# Mutations in a minibinder directed at Q9VHN3

The target was the protein with UniProt accession Q9VHN3.

Target sequence: MDPDDDLVLENEAEEIERLQLPEELKKPIDPEEEDERVARIEFNCSGCEMHEMVHYFGRKPPFALGVIYPEDNYVMRDPFQPPPPRWQSKPEYYIAMGTKCSICSKTVCKDPGCSFYYTASFCLPCGKEELKNWPPEAQARIRKQMSVSQGRQT

Starting minibinder sequence: SDEDLQKLEEQIERLEQRLREIKEQLERGDKETVEKLLDMLYEIFELAMKIAKETGDPEMLWKLFDLLFRAYRLLKQAKRMEE

A model of the two together, with the target as the first chain:
Amino acid sequence: MDPDDDLVLENEAEEIERLQLPEELKKPIDPEEEDERVARIEFNCSGCEMHEMVHYFGRKPPFALGVIYPEDNYVMRDPFQPPPPRWQSKPEYYIAMGTKCSICSKTVCKDPGCSFYYTASFCLPCGKEELKNWPPEAQARIRKQMSVSQGRQT
Amino acid sequence: SDEDLQKLEEQIERLEQRLREIKEQLERGDKETVEKLLDMLYEIFELAMKIAKETGDPEMLWKLFDLLFRAYRLLKQAKRMEE
Repeated sequence: MDPDDDLVLENEAEEIERLQLPEELKKPIDPEEEDERVARIEFNCSGCEMHEMVHYFGRKPPFALGVIYPEDNYVMRDPFQPPPPRWQSKPEYYIAMGTKCSICSKTVCKDPGCSFYYTASFCLPCGKEELKNWPPEAQARIRKQMSVSQGRQT
Repeated sequence: SDEDLQKLEEQIERLEQRLREIKEQLERGDKETVEKLLDMLYEIFELAMKIAKETGDPEMLWKLFDLLFRAYRLLKQAKRMEE
């Protein structure tokens, strides 16, 4: 029951043609956009040795669809794949690396051994002082989270 | 709906458990973890995009962004072990 296998040659040719992208789609079209794709912001975690060059710092990265972070975040565009061609309208892959501590403004990554979040982000030293002011249930949860991450020294 | 939100929360929990399992495999020196972590990064990101579009639930988005970062950190570790 495969009478259609021989009749879809034009559809197969269209699929093949779609797989062969034009050369100009591999290049930045606009110098201003090319500048935005360059990772110029240095991210250095004060709590560990995480170091990356990232593309954006703020709440509303222009390459993130409809997402507003509750705090300024250091955001890195996909480091594993080339950016999608503009004509494809594919979502870009990105990673939020970390933020600034709400008390001391030191840069910290999202690793539980470096920072934690309760209404705002805190480095561990500042968060331990603020933790005392929180409801007992929140204190217990965050202390447990910190205890588990301290077991990860590797 | 509430039913849809509960299913999304269950997906997040499954991803968290899988990440813990992969982390244990990596700590044992299992060299097959890079591909698993790349698959997880992609899956976590797609779920975050879905949640951002359908519900915008900030708590779930925060969980997914944290999970994505943890998977990325493990992927870097796994790639170093391939050397």

Every structure and binding outcome described here was predicted by computation rather than measured.

## Design 1: K63W+D66E

The mutations K63W+D66E, both in helix 3 of the starting minibinder, gave a better predicted binder. Asp66 had formed a salt bridge with the target's Lys110, whereas Glu66, longer by a methylene group, lay against the target's Pro112. Neither lysine nor tryptophan at position 63 held a lasting contact.

The binder also shifted on the target. Its Glu59 gained a salt bridge to target Arg141, and its Trp62 and Phe65 left target Pro70 and Val67 and met Phe116 and Lys110, respectively. The gain may have come from this reseating, but could not be assigned to either mutation alone. Both were carried into the parent sequence, the best design so far and the basis for further mutations.

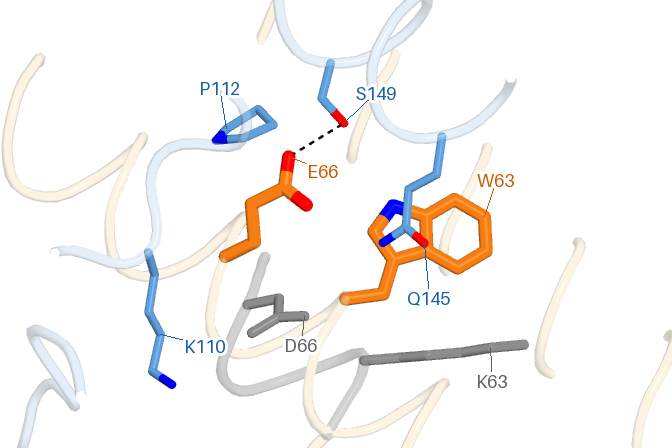
D66E and K63W are shown with target Lys110, Pro112, Gln145 and Ser149, with old side chains in gray, new ones in orange and target residues in blue. In every panel, a dashed line is a polar contact in that particular model; the description keeps to bonds found in a majority of the models.

## Design 2: Y42F+W63K

With Y42F+W63K, predicted affinity was about the same as that of the parent sequence. Tyr42, in binder helix 2, had hydrogen-bonded to target Asp78 and Gln81 and rested against Tyr93. Phenylalanine lacks the hydroxyl group, and it gave up those bonds while keeping Tyr93 and reaching target Arg86. The restored Lys63 only grazed target Gln145.

Other polar contacts were lost too, but new ones, including a salt bridge from binder Glu27 to target Arg152, may have compensated. The parent sequence was retained.

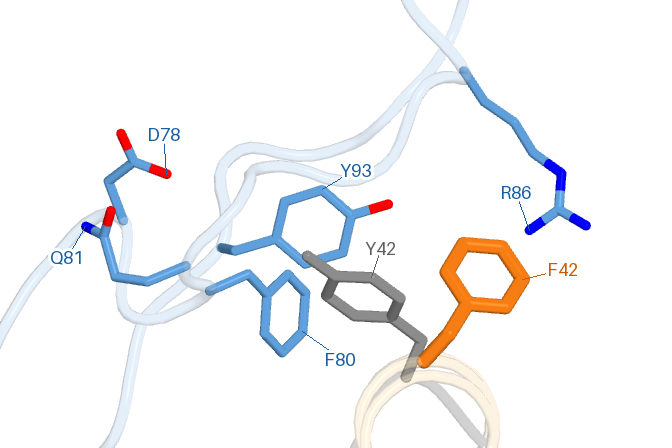
Y42F is shown with target Asp78, Phe80, Gln81, Arg86 and Tyr93.

## Design 3: W63Y

The single mutation W63Y was predicted to be harmless, without offering a gain. Neither aromatic side chain at this helix 3 position engaged the target consistently, which probably explains why the size of the ring mattered so little. The mutation was not adopted.

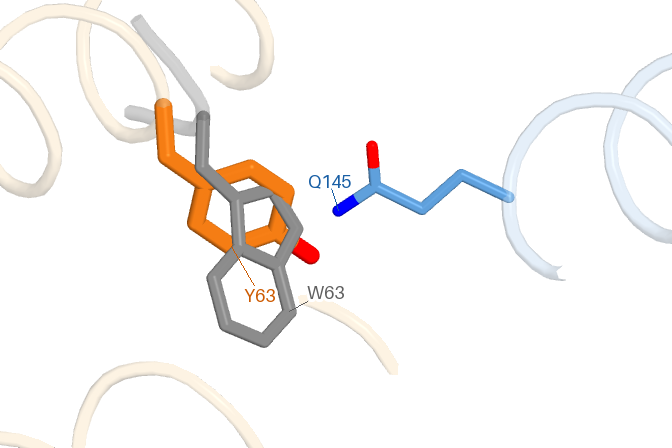
W63Y is shown with target Gln145.

## Design 4: L41M+W63K

The combination L41M+W63K was predicted to improve binding. In binder helix 2, Leu41 had only brushed target Ile95, while Met41 settled against both Ile95 and Phe80. Methionine is longer and more flexible than leucine, and may have reached this hydrophobic surface more easily. Lys63 made a glancing contact with target Gln145, and binder Arg70 gained a contact with target Pro112.

Position 63 had so far seemed tolerant, making Met41 a plausible contributor, although it was not tested alone. This design became the parent sequence.

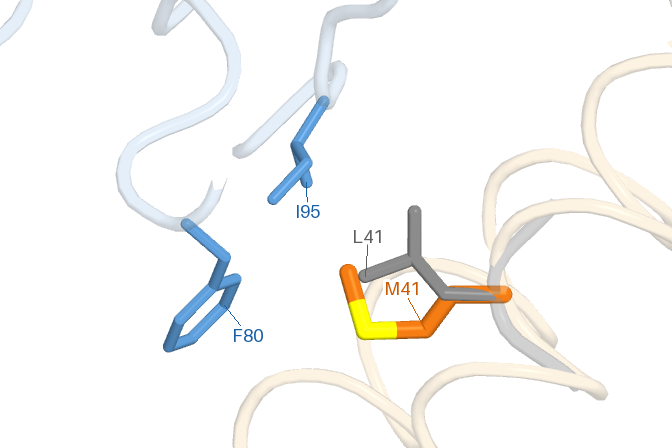
L41M is shown with target Phe80 and Ile95.

## Design 5: M41L+E59M

Introducing M41L+E59M left predicted affinity essentially unchanged. Leu41 stayed against target Phe80 but lost Ile95. In helix 3, Glu59 had lain against target Tyr117, and Met59 extended that contact to Tyr118 and Arg141. A loss at one site may have balanced a gain at the other, or both effects may have been small. Neither mutation was kept.

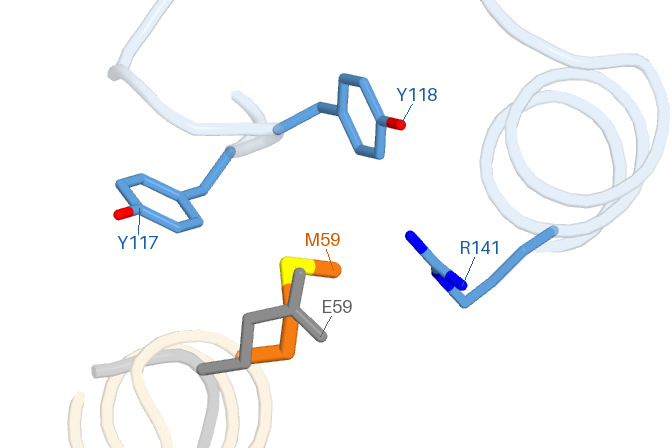
E59M is shown with target Tyr117, Tyr118 and Arg141.

## Design 6: M41L+K53Y

The helix 2 pair M41L+K53Y gave neither a better nor a poorer predicted binder. Leu41 lost target Ile95 and kept only a marginal contact with Phe80, which also parted from binder Leu38. Position 53 had no persistent target partner as either lysine or tyrosine.

Tyr53 thus offered no direct compensation, suggesting that the methionine's extra contact was worth little by itself, although gains elsewhere, such as a hydrogen bond from binder Trp62 to target Ser121, could have hidden a loss. The parent sequence stood.

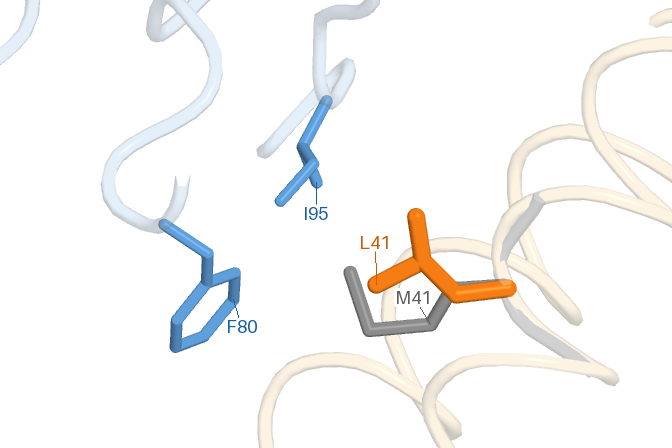
M41L is shown with target Phe80 and Ile95.

## Design 7: M41L+Y42R

The neighboring mutations M41L+Y42R were predicted to be roughly neutral. Leu41 merely skimmed target Asp78 and Phe80. Arg42 remained against target Tyr93 but did not reproduce the tyrosine's hydrogen bonds to Asp78 and Gln81. The contacts did not explain why this thinner interface carried no clear penalty, though the result agreed with design 2 that those bonds were dispensable. The parent sequence was unchanged.

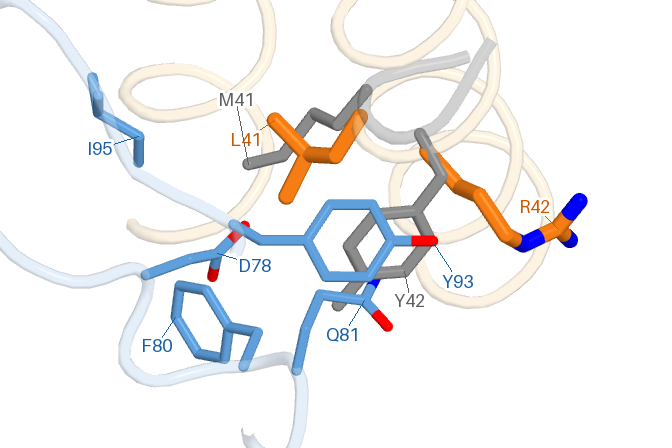
Y42R and M41L are shown with target Asp78, Phe80, Gln81, Tyr93 and Ile95.

## Design 8: M41L+L61M

For M41L+L61M, predicted affinity stayed close to that of the parent sequence. Leu41 touched target Phe80 without reaching Ile95, and position 61 in helix 3 made no sustained target contact before or after mutation. Leucine had now been tolerated at position 41 alongside several different mutations, a reason not to credit the gain in design 4 to methionine alone. This design was set aside.

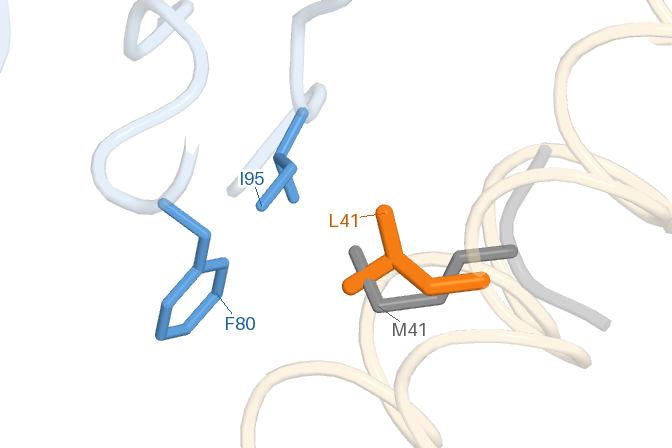
M41L is shown beside the target's Phe80 and Ile95.

## Design 9: W62Y+L68I+K76R

Predicted affinity was higher with W62Y+L68I+K76R, all in helix 3. Trp62 had rested against target Thr99, Lys110, Phe116, Tyr117 and Ser121. The smaller Tyr62 kept Tyr117, met Pro70, and hydrogen-bonded to Glu71 and Asn73. Tyrosine appeared to suit this site by offering both a ring for packing and a hydroxyl for nearby polar groups.

Ile68 contacted target Ile95, as leucine had. Arg76 preserved the lysine's salt bridge with target Glu52 and also packed against that residue. Position 62 changed its contacts most, but the benefit belonged to the set, and all three mutations entered the parent sequence.

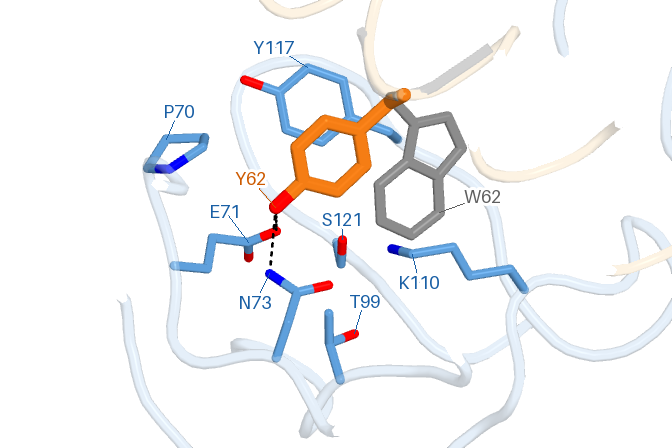
W62Y is shown with target Pro70, Glu71, Asn73, Thr99, Lys110, Tyr117 and Ser121.

## Design 10: M41L+Y62W+I68L

The reversions M41L+Y62W+I68L were predicted to impair binding. Trp62 lay against target Phe116 and Tyr117, giving up Pro70 and the hydrogen bonds to Glu71 and Asn73. Leu41 lost target Ile95, whereas position 68 kept it. The missing hydrogen bonds offered a plausible explanation, and retaining Arg76 was evidently not enough to offset the three changes. The design was discarded.

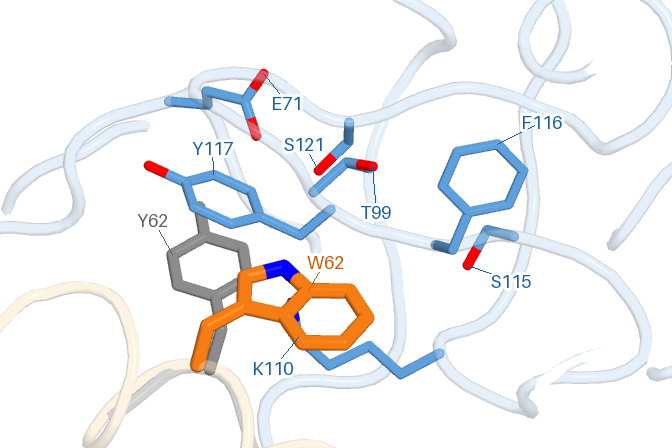
Y62W is shown with target Glu71, Thr99, Lys110, Ser115, Phe116, Tyr117 and Ser121.

## Design 11: M41L+Y62W+R76K

The design carrying M41L+Y62W+R76K was a slightly poorer predicted binder than the parent sequence. Trp62, now against target Lys110, Tyr117 and Ser121, again lacked the tyrosine's hydrogen bonds. Leu41 lost target Ile95, and Lys76 kept the salt bridge to target Glu52 without the arginine's additional packing.

Designs 10 and 11 shared M41L+Y62W. Since M41L had been tolerated earlier, the loss of Tyr62 was the likelier common cause, though it was never isolated. The parent sequence was kept.

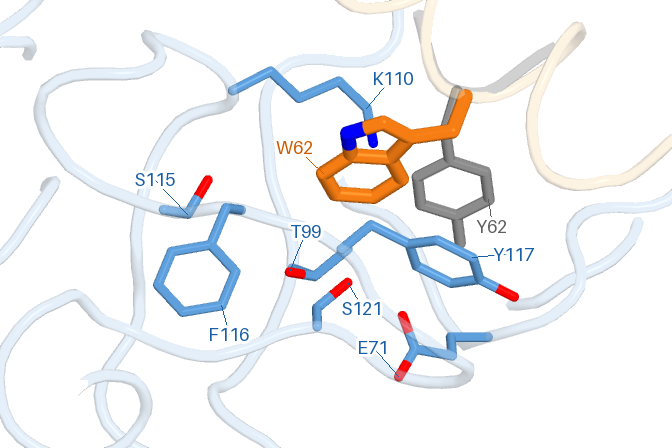
Y62W is shown among target residues including Glu71, Lys110, Tyr117 and Ser121.

## Design 12: Q77R

Q77R made no appreciable difference to predicted binding. Although adjacent to Arg76 in binder helix 3, position 77 formed no stable contact with the target as glutamine or arginine, so the added positive charge apparently found no partner. It was not carried forward.

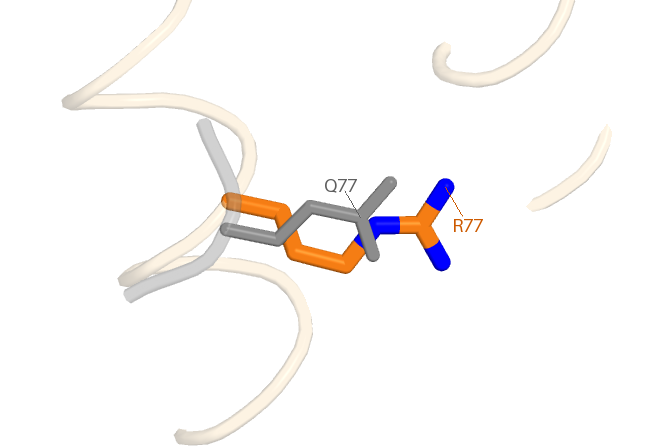
Q77R is shown with no target residue near enough to be drawn.

## Design 13: F69L

The mutation F69L, in helix 3, was predicted to be harmful. Phe69 had nestled among target Met50, Met97, Cys109, Lys110 and Asp111. Leucine kept most of these neighbors but lost Asp111, and binder Met41 separated from target Ile95.

Here the effect could be assigned to a single mutation. Hydrophobicity alone seemed insufficient, probably because the broad aromatic ring filled this methionine-lined site better than a smaller, branched side chain. Phe69 stayed in the parent sequence.

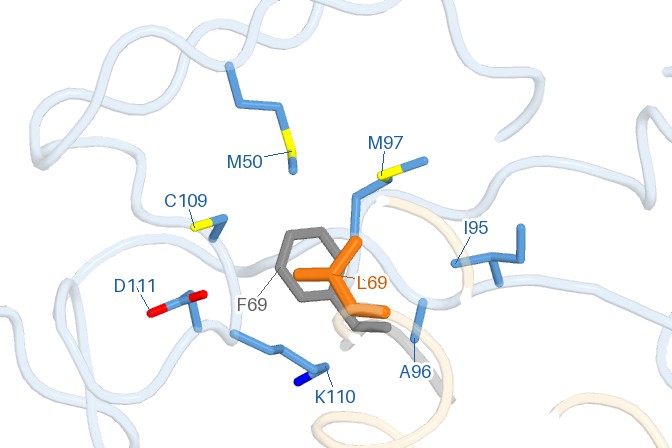
F69L is shown with target Met50, Ile95, Ala96, Met97, Cys109, Lys110 and Asp111.

## Design 14: Y62K+R70Y+R76Y

With Y62K+R70Y+R76Y, predicted affinity was lower. Lys62 kept target Tyr117 but lost Pro70 and the hydrogen bonds to Glu71 and Asn73. Position 70 exchanged target Pro112 for Arg152. Tyr76 lay against target Met50 and Glu52 and hydrogen-bonded to the backbone of His51, but its uncharged side chain could not maintain the salt bridge to Glu52.

The losses at positions 62 and 76 may have outweighed the new contacts, although the three helix 3 mutations were not separated. None was adopted.

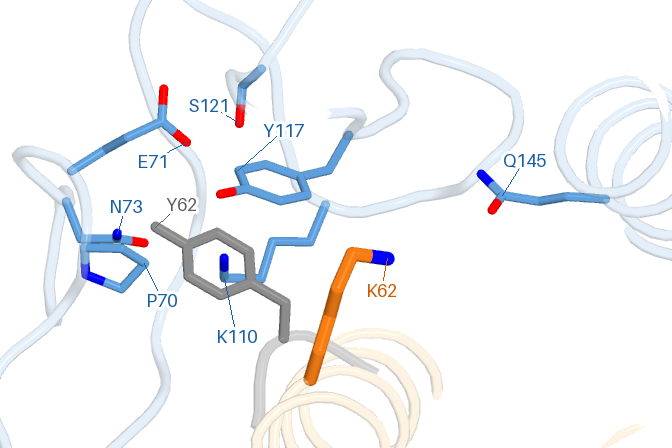
Y62K is shown with target Pro70, Glu71, Asn73, Lys110, Tyr117, Ser121 and Gln145.

## The final design: L41M+W62Y+D66E+L68I+K76R

Design 9 was the best overall. It was a far better predicted binder than the starting sequence, and its interface was modelled with confidence.

Final sequence: SDEDLQKLEEQIERLEQRLREIKEQLERGDKETVEKLLDMMYEIFELAMKIAKETGDPEMLYKLFELIFRAYRLLRQAKRMEE

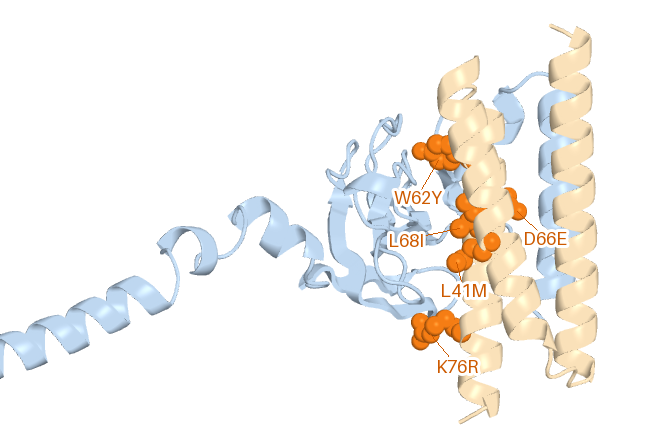
The whole final complex is shown with the target in pale blue, the binder in pale orange and the side chains that differ from the start as orange spheres.

## What the predictions favored

The predictions favored an interface centered on aromatic residues in binder helix 3. Phe69, against target Met50 and Met97, had the most direct support. Tyr62, combining ring packing with hydrogen bonds to target Glu71 and Asn73, was supported by combined mutations. Phe65 and Tyr72 also made broad contacts but were never varied. Around them, the best design placed Arg73 and Arg76 opposite the target's acidic Asp111 and Glu52, Glu59 opposite its Arg141, and Glu66 against its Pro112.

Hydrophobic side chains at binder positions 38, 41, 68 and 75 covered target Phe80 and Ile95, with no firm preference for methionine over leucine at 41. Tyr42, Phe45 and Glu46 in helix 2 met target Tyr93, although position 42 tolerated replacement. The substitutions tried at 53, 61, 63 and 77 offered no evident benefit. The predictions argued against shrinking Phe69 to leucine and, less directly, against replacing Tyr62 with tryptophan or lysine or removing the positive charge at position 76.